The site on this bacterial cysteine hydrolase family protein poses a problem of mixed chemistry. It is built mostly from loops and stretches of helix, where greasy side chains lie among charged groups, amides and exposed backbone. A binder has to cover the nonpolar parts without leaving buried polar groups short of partners.

Target sequence: MTLRAIGIDTALIIIDLQQGTAKNPFIHPIGGVIENASKLVTVFRRHQFPVVFISFRPNARPSRNDSIKTGAQEAPVDFLSPLPALHPAPGDILIEKTTWSAFAGTELDPILKERGITRLVLAGVATSIGVESSARAAYDLGYGLVVVSDAITDLRRETHDNSLERVFPIIAEIGLTVDVIGAFED

The binder is a nanobody, which starts as: QVQLQESGGGLVQPGGSLRLSCAASGLTLSEFAVSWYRQAPGKERELVATTDAGDTSIQYADSVKGRFTISRDNAKNTVSLQMNSLKPEDTAVYYCNLMRFEYYQYSFYWGQGTQVTVSS

The two are predicted to dock like this:
């Protein structure tokens, strides 16, 4: 896969890779997804391009689907805690969201626009939920997109494959972690 | 009506052992990631041990690694924490926690806690 070169107009967006969400039974071993995301963080930080960590605060908004049952007791204190393997650092952009899209109710768009960012590299979880919702919102806002196919995963194969095969090709370039690393202008 | 009840706490001498149990009702335990947390007086609640729904990824806090073992019995709907080589620093209220991502929402359940006191 050959990606367009990664330049100063590009930010890395890591979606919901955090202590609480990492406990979910994803269809791919989460350790591999985290390792690939870490490689992306490293290369973006090395080039001084923005790295954005999106964290999800669970159950901050009530469901409108009456068939959904929740045991809505308090989340563990470490649910939002960052993953040390991603090497979060001073100067990284930290955005907390309370719903699916990284853009919904957050300052992400104005922060990215202020920095002249017009293209996003997306990684994280879940493919058909937070990643897809964020990708669709970013597309509507005019961003170019790269989805890193070996740095995303989902809870079900069918929804993961639908996003990757039916949705993302319409709105994004798709590549592997190695393709993104190889696309940097050095 | 989901209910979690911890048991097995008590007073023990340093170097001793305890086995904590968490009995769950009103749910199917095999669907949940299970964790033990503890809270010492004046401290924040901290993770002790956790495992995912399939028991394929088990993690322990560094302070308990090699001494504590988390396990579950899905047929009996119980979670256990075997605690060996206990130290005064292990003194805390211990809580079981269950977590599941269901229908695009998170479910969390907590027990009421069981006191473990390690003193000479």
């Amino acid at each position: 896969m050959t990606l367009r070169a990664i330049g100063i107009d590009t930010a890395l967006i890591i979606i919901d890779l955090q202590q609480g969400t990492a406990k979910n039974p994803f269809i791919h071993p989460i350790g591999g997804v985290i390792e690939n995301a870490s490689k992306l963080v490293t290369v973006f930080r090395r080039h001084q391009f923005p790295v954005v960590f999106i964290s999800f605060r669970p159950n901050a908004r009530p469901s409108r689907n009456d068939s959904i049952k929740t045991g809505a007791q308090e989340a563990p204190v470490d649910f939002l805690s960052p993953l040390p393997a991603l090497h979060p650092a001073p100067g990284d952009i930290l955005i907390e969201k309370t719903t699916w899209s990284a853009f919904a109710g957050t300052e992400l768009d104005p922060i990215l626009k202020e920095r002249g960012i017009t293209r996003l590299v997306l990684a994280g979880v879940a493919t058909s939920i937070g990643v897809e919702s964020s990708a669709r919102a970013a597309y509507d806002l005019g961003y170019g997109l790269v989805v890193v196919s070996d740095a995303i995963t989902d809870l079900r194969r069918e929804t993961h494959d639908n996003s990757l095969e039916r949705v993302f090709p319409i709105i994004a370039e798709i590549g592997l972690t190695v393709d993104v690393i190889g696309a940097f202008e050095d | 009506q989901v209910q979690l009840q911890e048991s097995g706490g008590g007073l023990v001498q340093p170097g001793g052992s305890l086995r904590l149990s968490c009995a769950a009702s009103g749910l199917t335990l095999s669907e949940f990631a299970v964790s033990w947390y503890r809270q010492a007086p004046g401290k924040e609640r901290e993770l002790v041990a956790t495992t995912d729904a399939g028991d394929t990824s088990i993690q322990y806090a560094d302070s308990v690694k090699g001494r504590f073992t988390i396990s579950r019995d899905n047929a009996k709907n119980t979670v256990s924490l075997q605690m060996n080589s206990l130290k005064p620093e292990d003194t805390a209220v211990y809580y079981c926690n269950l977590m599941r991502f269901e229908y695009y929402q998170y479910s969390f359940y907590w027990g009421q806690g069981t006191q473990v006191t390690v003193s000479s």

Residues are numbered sequentially along each chain, not by an antibody scheme. All structures and binding effects here are computed rather than measured, and may be mistaken. Each mutant is made from the best design so far and compared with it.

## Y106F

What happens if the binder's Tyr106 loses its hydroxyl? This CDR3 residue hydrogen-bonds to target Asn24 and lies against Phe56, Pro58 and Phe79, while its backbone bonds to Asn59.

Result: Predicted binding is reduced. Phenylalanine keeps the nonpolar contacts and the backbone bond but cannot bond to Asn24, which suggests that the hydroxyl matters. Elsewhere, target Lys23 switches its hydrogen bond from binder Tyr37 to Thr50, and binder Gln105 leaves target Ser63.

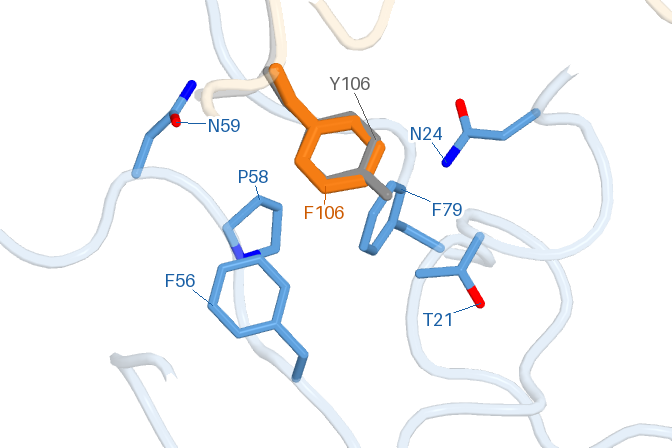
Y106F near target Asn24, Phe56 and Phe79, with the old side chain gray, the new one orange and target residues blue. In every panel, a dashed line is a polar contact in that particular model; the text follows the consensus of the predictions, so the two can differ.

## Y103E

How does an acid fare in place of the binder's Tyr103, a CDR3 residue that rests on target Ile68?

Result: The mutant ranks about the same, and the starting design stays. Glutamate still touches Ile68, so this contact does not seem to need a ring.

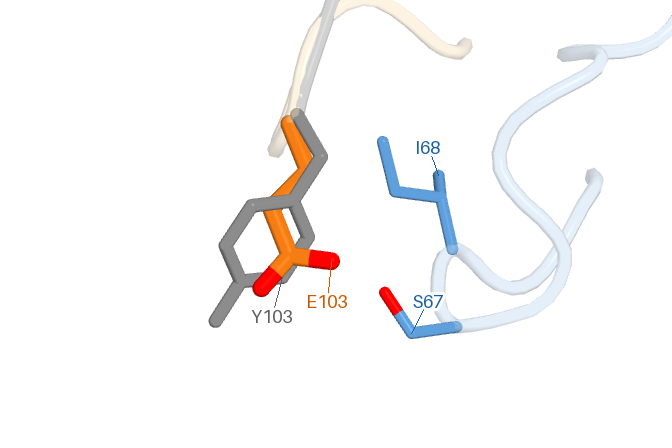
Y103E beside target Ser67 and Ile68.

## F101Y

What does a hydroxyl do on the binder's Phe101, which sits in CDR3 against target Ile129 and Leu155?

Result: Predicted binding is essentially unchanged, and the edit is not kept. Tyrosine holds on to Leu155 and trades Ile129 for Asn24, apparently an even exchange.

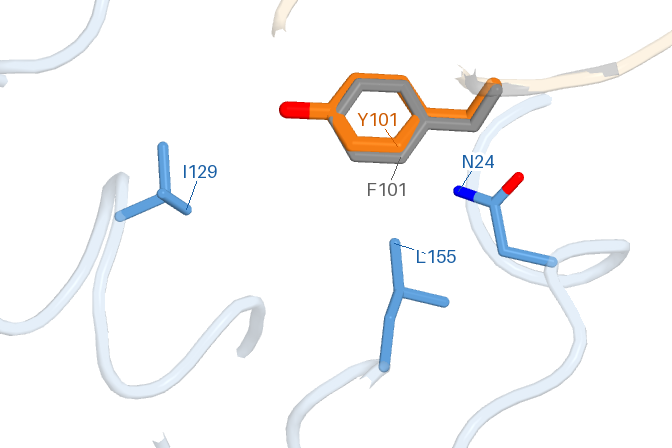
F101Y among target Asn24, Ile129 and Leu155.

## Y106W

Can a larger ring replace the binder's Tyr106, with its bond to target Asn24 and its seat on Phe56, Pro58 and Phe79?

Result: This mutant is expected to be a weaker binder. Tryptophan keeps that seat and also touches target Thr21 and Asn24, but the hydrogen bonds to Asn24 and Asn59 are gone. Broader contact probably does not make up for the lost polar pairing.

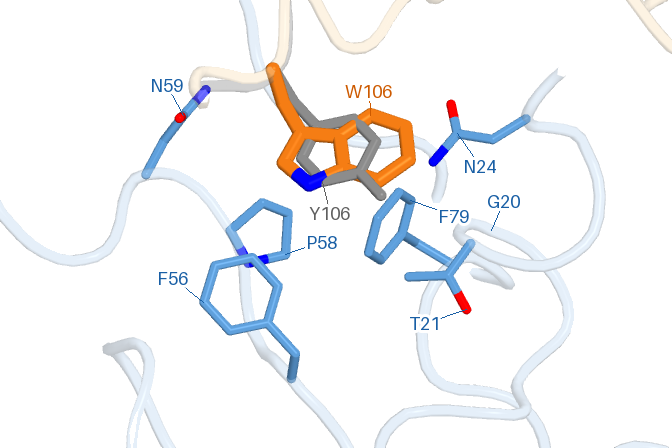
Y106W with target Thr21, Asn24, Phe56, Pro58 and Phe79.

## Y106K

What if a flexible, positively charged chain replaces the binder's Tyr106, between target Asn24 and the nonpolar Phe56, Pro58 and Phe79?

Result: The mutant ranks far worse. The complex cannot be modelled with confidence, so no new contacts can be described. Burying a charge among nonpolar rings is a plausible cause.

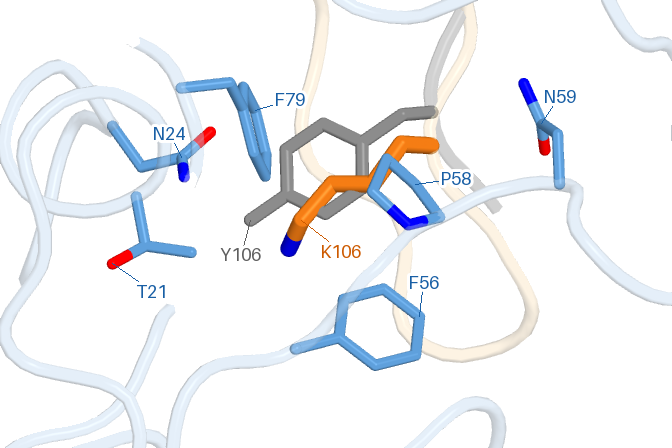
Y106K near target Asn24, Phe56, Pro58 and Phe79.

## Y103N

What follows when the binder's Tyr103, which leans on target Ile68, shrinks to a small amide?

Result: Predicted binding holds about level, and tyrosine stays. Asparagine makes no lasting contact with the target, so the Ile68 contact appears to contribute little.

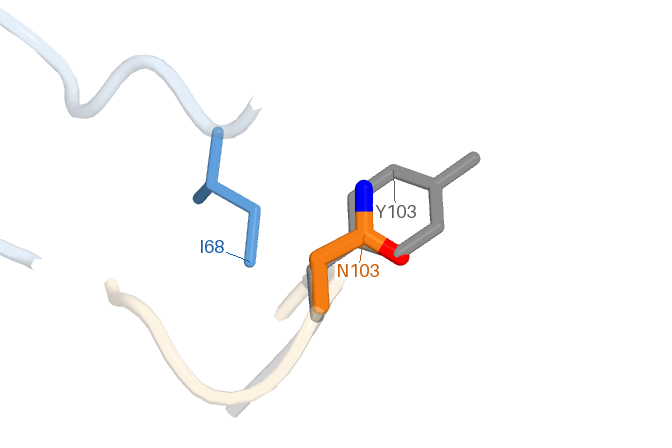
Y103N and target Ile68.

## Y106Q

Can a neutral amide stand in for the binder's Tyr106, which bonds to target Asn24 and covers Phe56, Pro58 and Phe79?

Result: The edit is expected to reduce affinity sharply. Glutamine retains only the Phe79 contact and the backbone bond to Asn59, and binder Gln105 slips off target Ser63. Although it can form hydrogen bonds, glutamine makes none with Asn24, and it probably fills this hollow poorly.

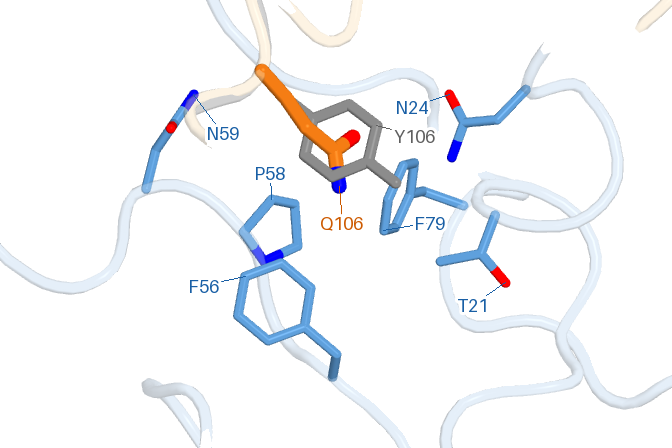
Y106Q with target Asn24, Phe56, Asn59 and Phe79.

## Y109M

What does methionine do in place of the binder's Tyr109, a CDR3 residue lying over target Gly71?

Result: Predicted binding is reduced. Methionine leaves Gly71 and only grazes target Gln73. Glycine leaves the backbone exposed, and a flat ring may cover it better than a flexible chain does.

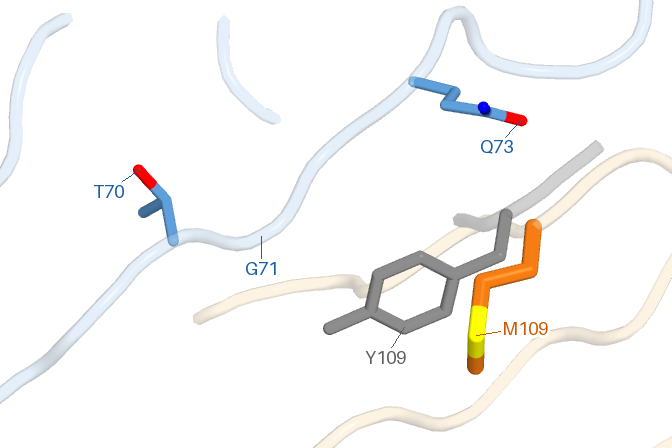
Y109M beside target Thr70, Gly71 and Gln73.

## Y106V

How does a short, branched side chain do in place of the binder's Tyr106, which spans target Asn24, Phe56, Pro58 and Phe79?

Result: The mutant ranks worse. Valine keeps Pro58, Phe79 and the backbone bond to Asn59, but seems too short for Phe56 and cannot bond to Asn24. Binder Phe101 now touches target Asn24 and binder Ser107 touches target Thr70, which may soften the loss.

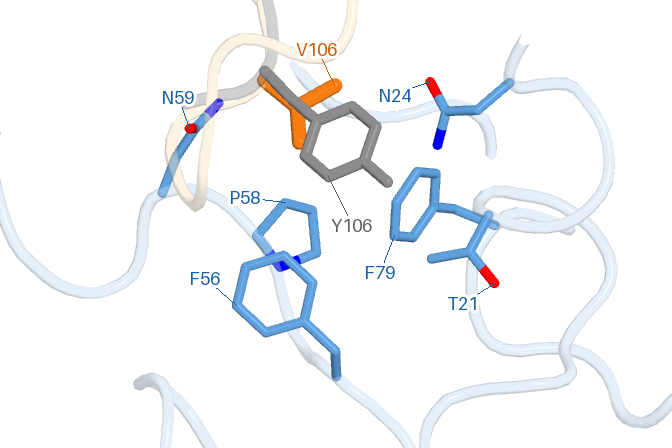
Y106V with target Asn24, Phe56, Pro58 and Phe79.

## F101L

What changes when leucine replaces the ring of the binder's Phe101, next to target Ile129 and Leu155?

Result: No clear change in affinity is expected, and phenylalanine stays. Like tyrosine, leucine touches Asn24 and Leu155, while binder Gln105 loses target Ser63. A sizeable hydrophobic side chain seems to be enough here.

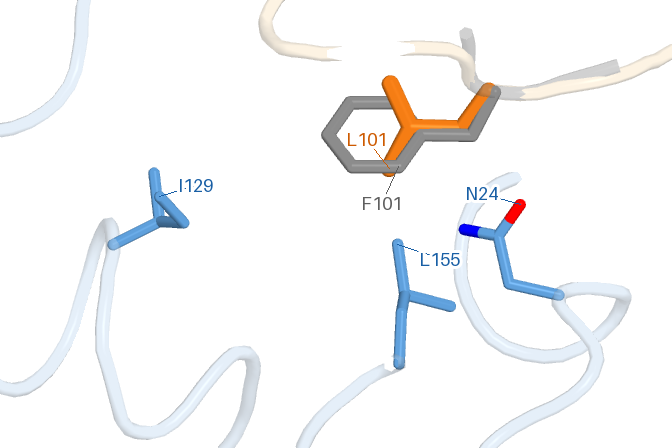
F101L among target Asn24, Ile129 and Leu155.

## S35Y

What happens when the binder's Ser35, a CDR1 residue that just brushes target Lys23, grows into tyrosine?

Result: Predicted binding is greatly reduced. The ring makes only glancing contact with target Gln19, Gly20 and Lys23. Binder Tyr37 loses its bond to Lys23, and CDR3 contacts rearrange, giving up target Trp100 and Ser63 while gaining others. The added bulk probably crowds the space around the lysine.

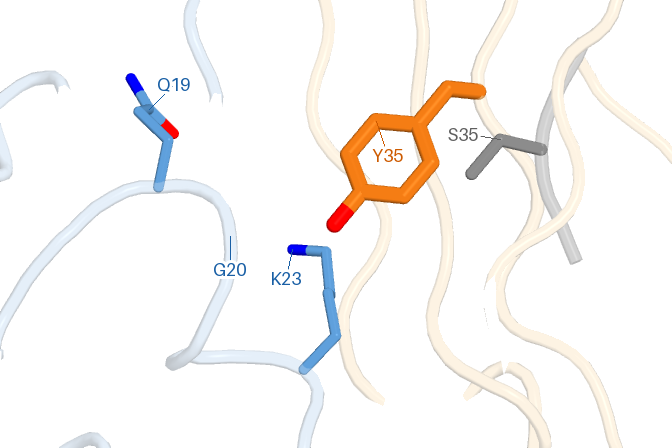
S35Y near target Gln19, Gly20 and Lys23.

## T28I

What is the effect of isoleucine at the binder's Thr28, a CDR1 residue with no persistent target contact?

Result: The ranking hardly moves, and the edit is left behind. Isoleucine makes no regular contact either, so its extra hydrophobic surface presumably has nothing to cover.

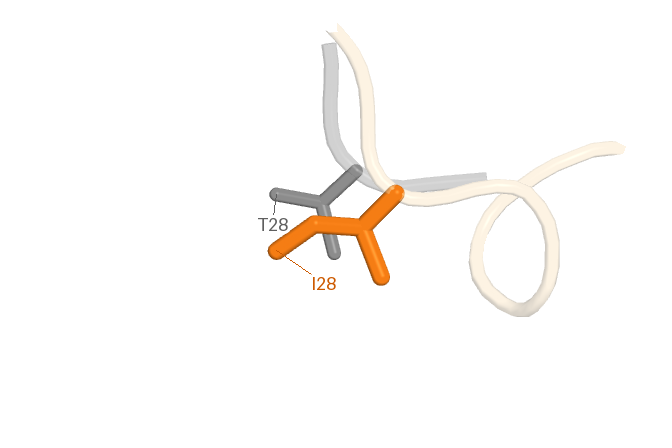
T28I, with no target residue near enough to be drawn.

## Y104L

Can leucine take over from the binder's Tyr104, which lies in CDR3 against target Trp100 and Ile129?

Result: Predicted binding is about the same, so the starting design remains the best so far. Leucine keeps Trp100 and gives up Ile129, suggesting that this edge of the site accepts a smaller nonpolar group.

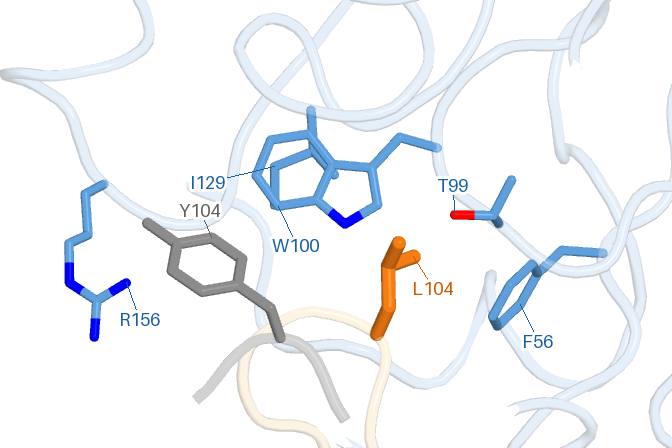
Y104L near target Trp100 and Ile129.

## S57Y

What happens when the binder's Ser57, a CDR2 residue with no consistent target contact, becomes tyrosine?

Result: Predicted binding is improved, and this mutant becomes the best design so far. The ring reaches target Ala22, Lys23, Ile30 and Ile34, probably helping by burying nonpolar helix surface that serine left open. Binder Phe101 gains target Asn24. Target Lys23 also switches from binder Tyr37 to Thr50, but it did so in Y106F and Y106W too, so that switch is unlikely to explain the gain.

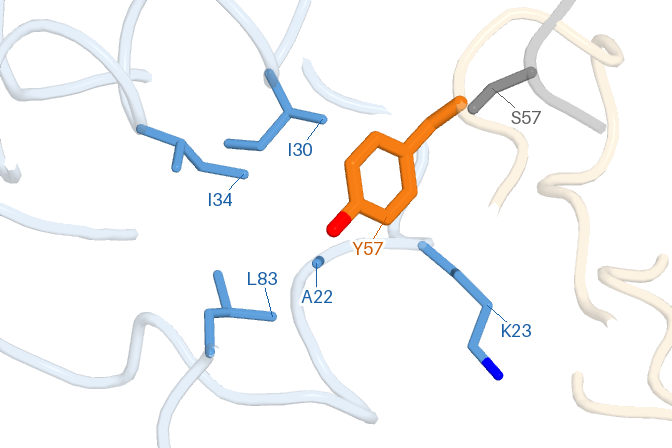
S57Y with target Ala22, Lys23, Ile30 and Ile34.

## Y106L

With Tyr57 in place, how does leucine fare at the binder's Tyr106, which bonds to target Asn24 and contacts Phe56, Pro58 and Phe79?

Result: The mutant is expected to be a much weaker binder. Leucine keeps Pro58, Phe79 and the backbone bond to Asn59 but loses Asn24 and Phe56, and binder Tyr109 comes off target Gly71. Hydrophobicity alone seems insufficient. The contacts do not fully explain why the drop exceeds valine's, and the two were tested in different designs.

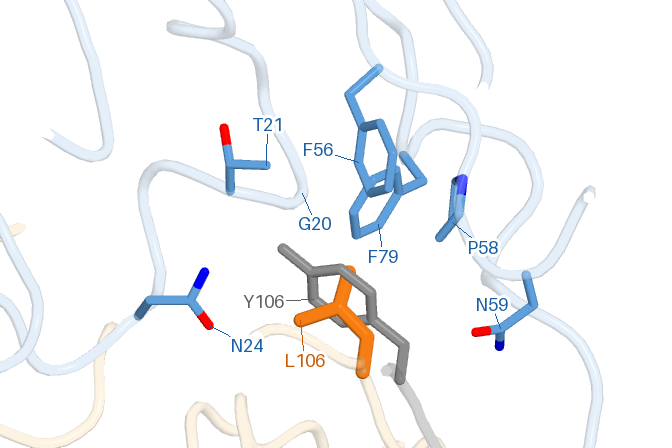
Y106L with target Asn24, Phe56, Pro58 and Phe79.

## M99Q

What does a polar side chain of similar length do at the binder's Met99, which sits in CDR3 against target Lys23 and Phe79?

Result: The edit is expected to enhance affinity and is carried forward alongside S57Y. Glutamine gives up methionine's contacts and hydrogen-bonds to the backbone of target Gly20. Pairing that backbone group is probably worth more than the packing lost.

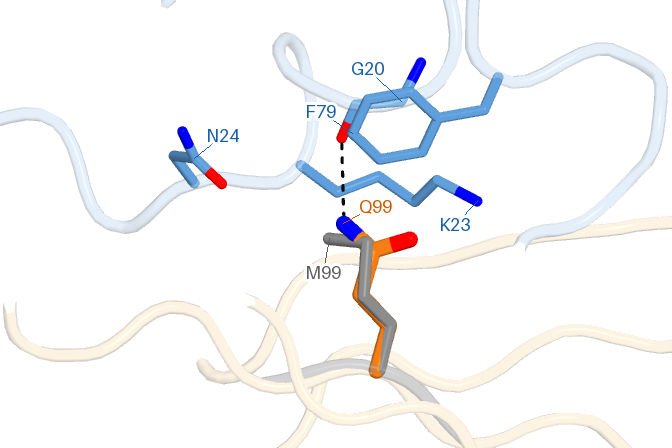
M99Q among target Gly20, Lys23, Asn24 and Phe79.

## A53V

What comes of enlarging the binder's Ala53, a CDR2 residue that has no stable contact with the target?

Result: The mutant ranks better, making S57Y+M99Q+A53V the best design so far. Valine rests on target Pro25, and its backbone hydrogen-bonds to the backbone of target Lys23. The side chain cannot make that bond itself, so it may be settling the loop into position. Binder Tyr57 trades target Ala22 for Gly31, and binder Gln99 picks up target Phe79.

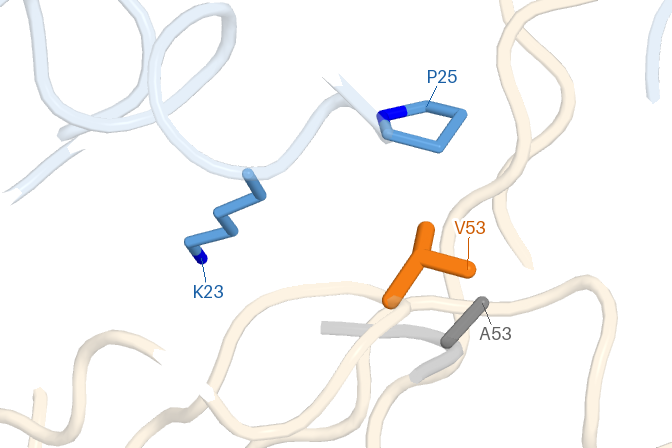
A53V beside target Lys23 and Pro25.

## A33R

How does arginine fare in place of the binder's Ala33, a CDR1 residue that sits against target Lys23?

Result: The edit is expected to hurt badly and is not kept. The binder shifts on the target, and arginine only skims Lys23. Binder Ser35 and Thr50 lose their hydrogen bonds to that lysine, and new contacts from binder Tyr57 and Tyr104 do not appear to compensate. Crowding and repulsion between like charges are both plausible causes.

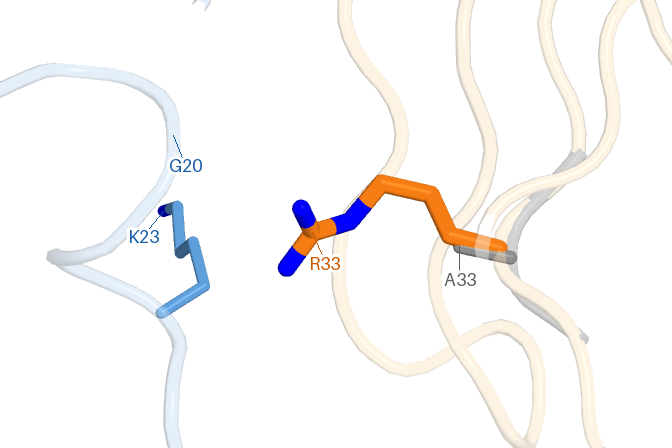
A33R near target Gly20 and Lys23, with the previous binder overlaid on the new pose.

## What this target asks of a binder

The best design overall is S57Y+M99Q+A53V. It ranks far better than the start, and its interface is modelled with confidence.

Final sequence: QVQLQESGGGLVQPGGSLRLSCAASGLTLSEFAVSWYRQAPGKERELVATTDVGDTYIQYADSVKGRFTISRDNAKNTVSLQMNSLKPEDTAVYYCNLQRFEYYQYSFYWGQGTQVTVSS

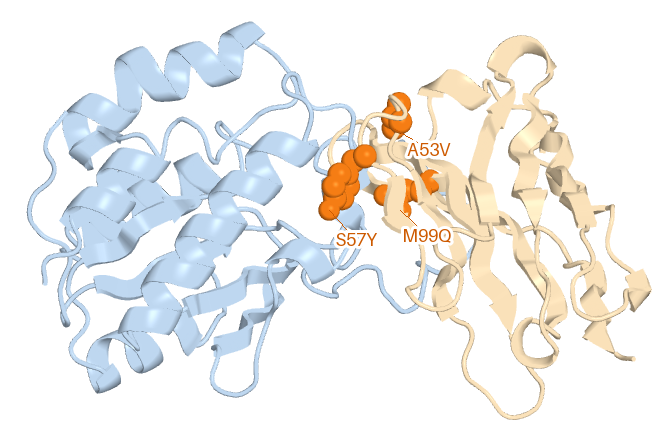
The final complex, with the target pale blue, the binder pale orange and the side chains that differ from the start as orange spheres.

The predictions favor tyrosine at binder position 106, where a ring covers target Phe56, Pro58 and Phe79 and a hydroxyl pairs with Asn24. Every replacement tried ranks worse. They also favor tyrosine over methionine at 109, on target Gly71. Binder Tyr37, Phe108 and Trp110 gather around target Pro76, though no edit tests their importance.

The predicted gains come from a large ring at binder position 57, against target Ile30 and Ile34, a small branched hydrophobe at 53, against Pro25, and an amide at 99 that bonds to the Gly20 backbone. Binder positions 101 and 104 accept leucine as well as a ring, while 28 and 103 are indifferent to the edits tried.

Around target Lys23, the predictions favor small residues, with binder Ala33 against the lysine and the hydroxyls of Ser35 and Thr50 bonding to it. They argue against bulk at 35, a long positive side chain at 33, and giving up either the ring or the hydroxyl at 106.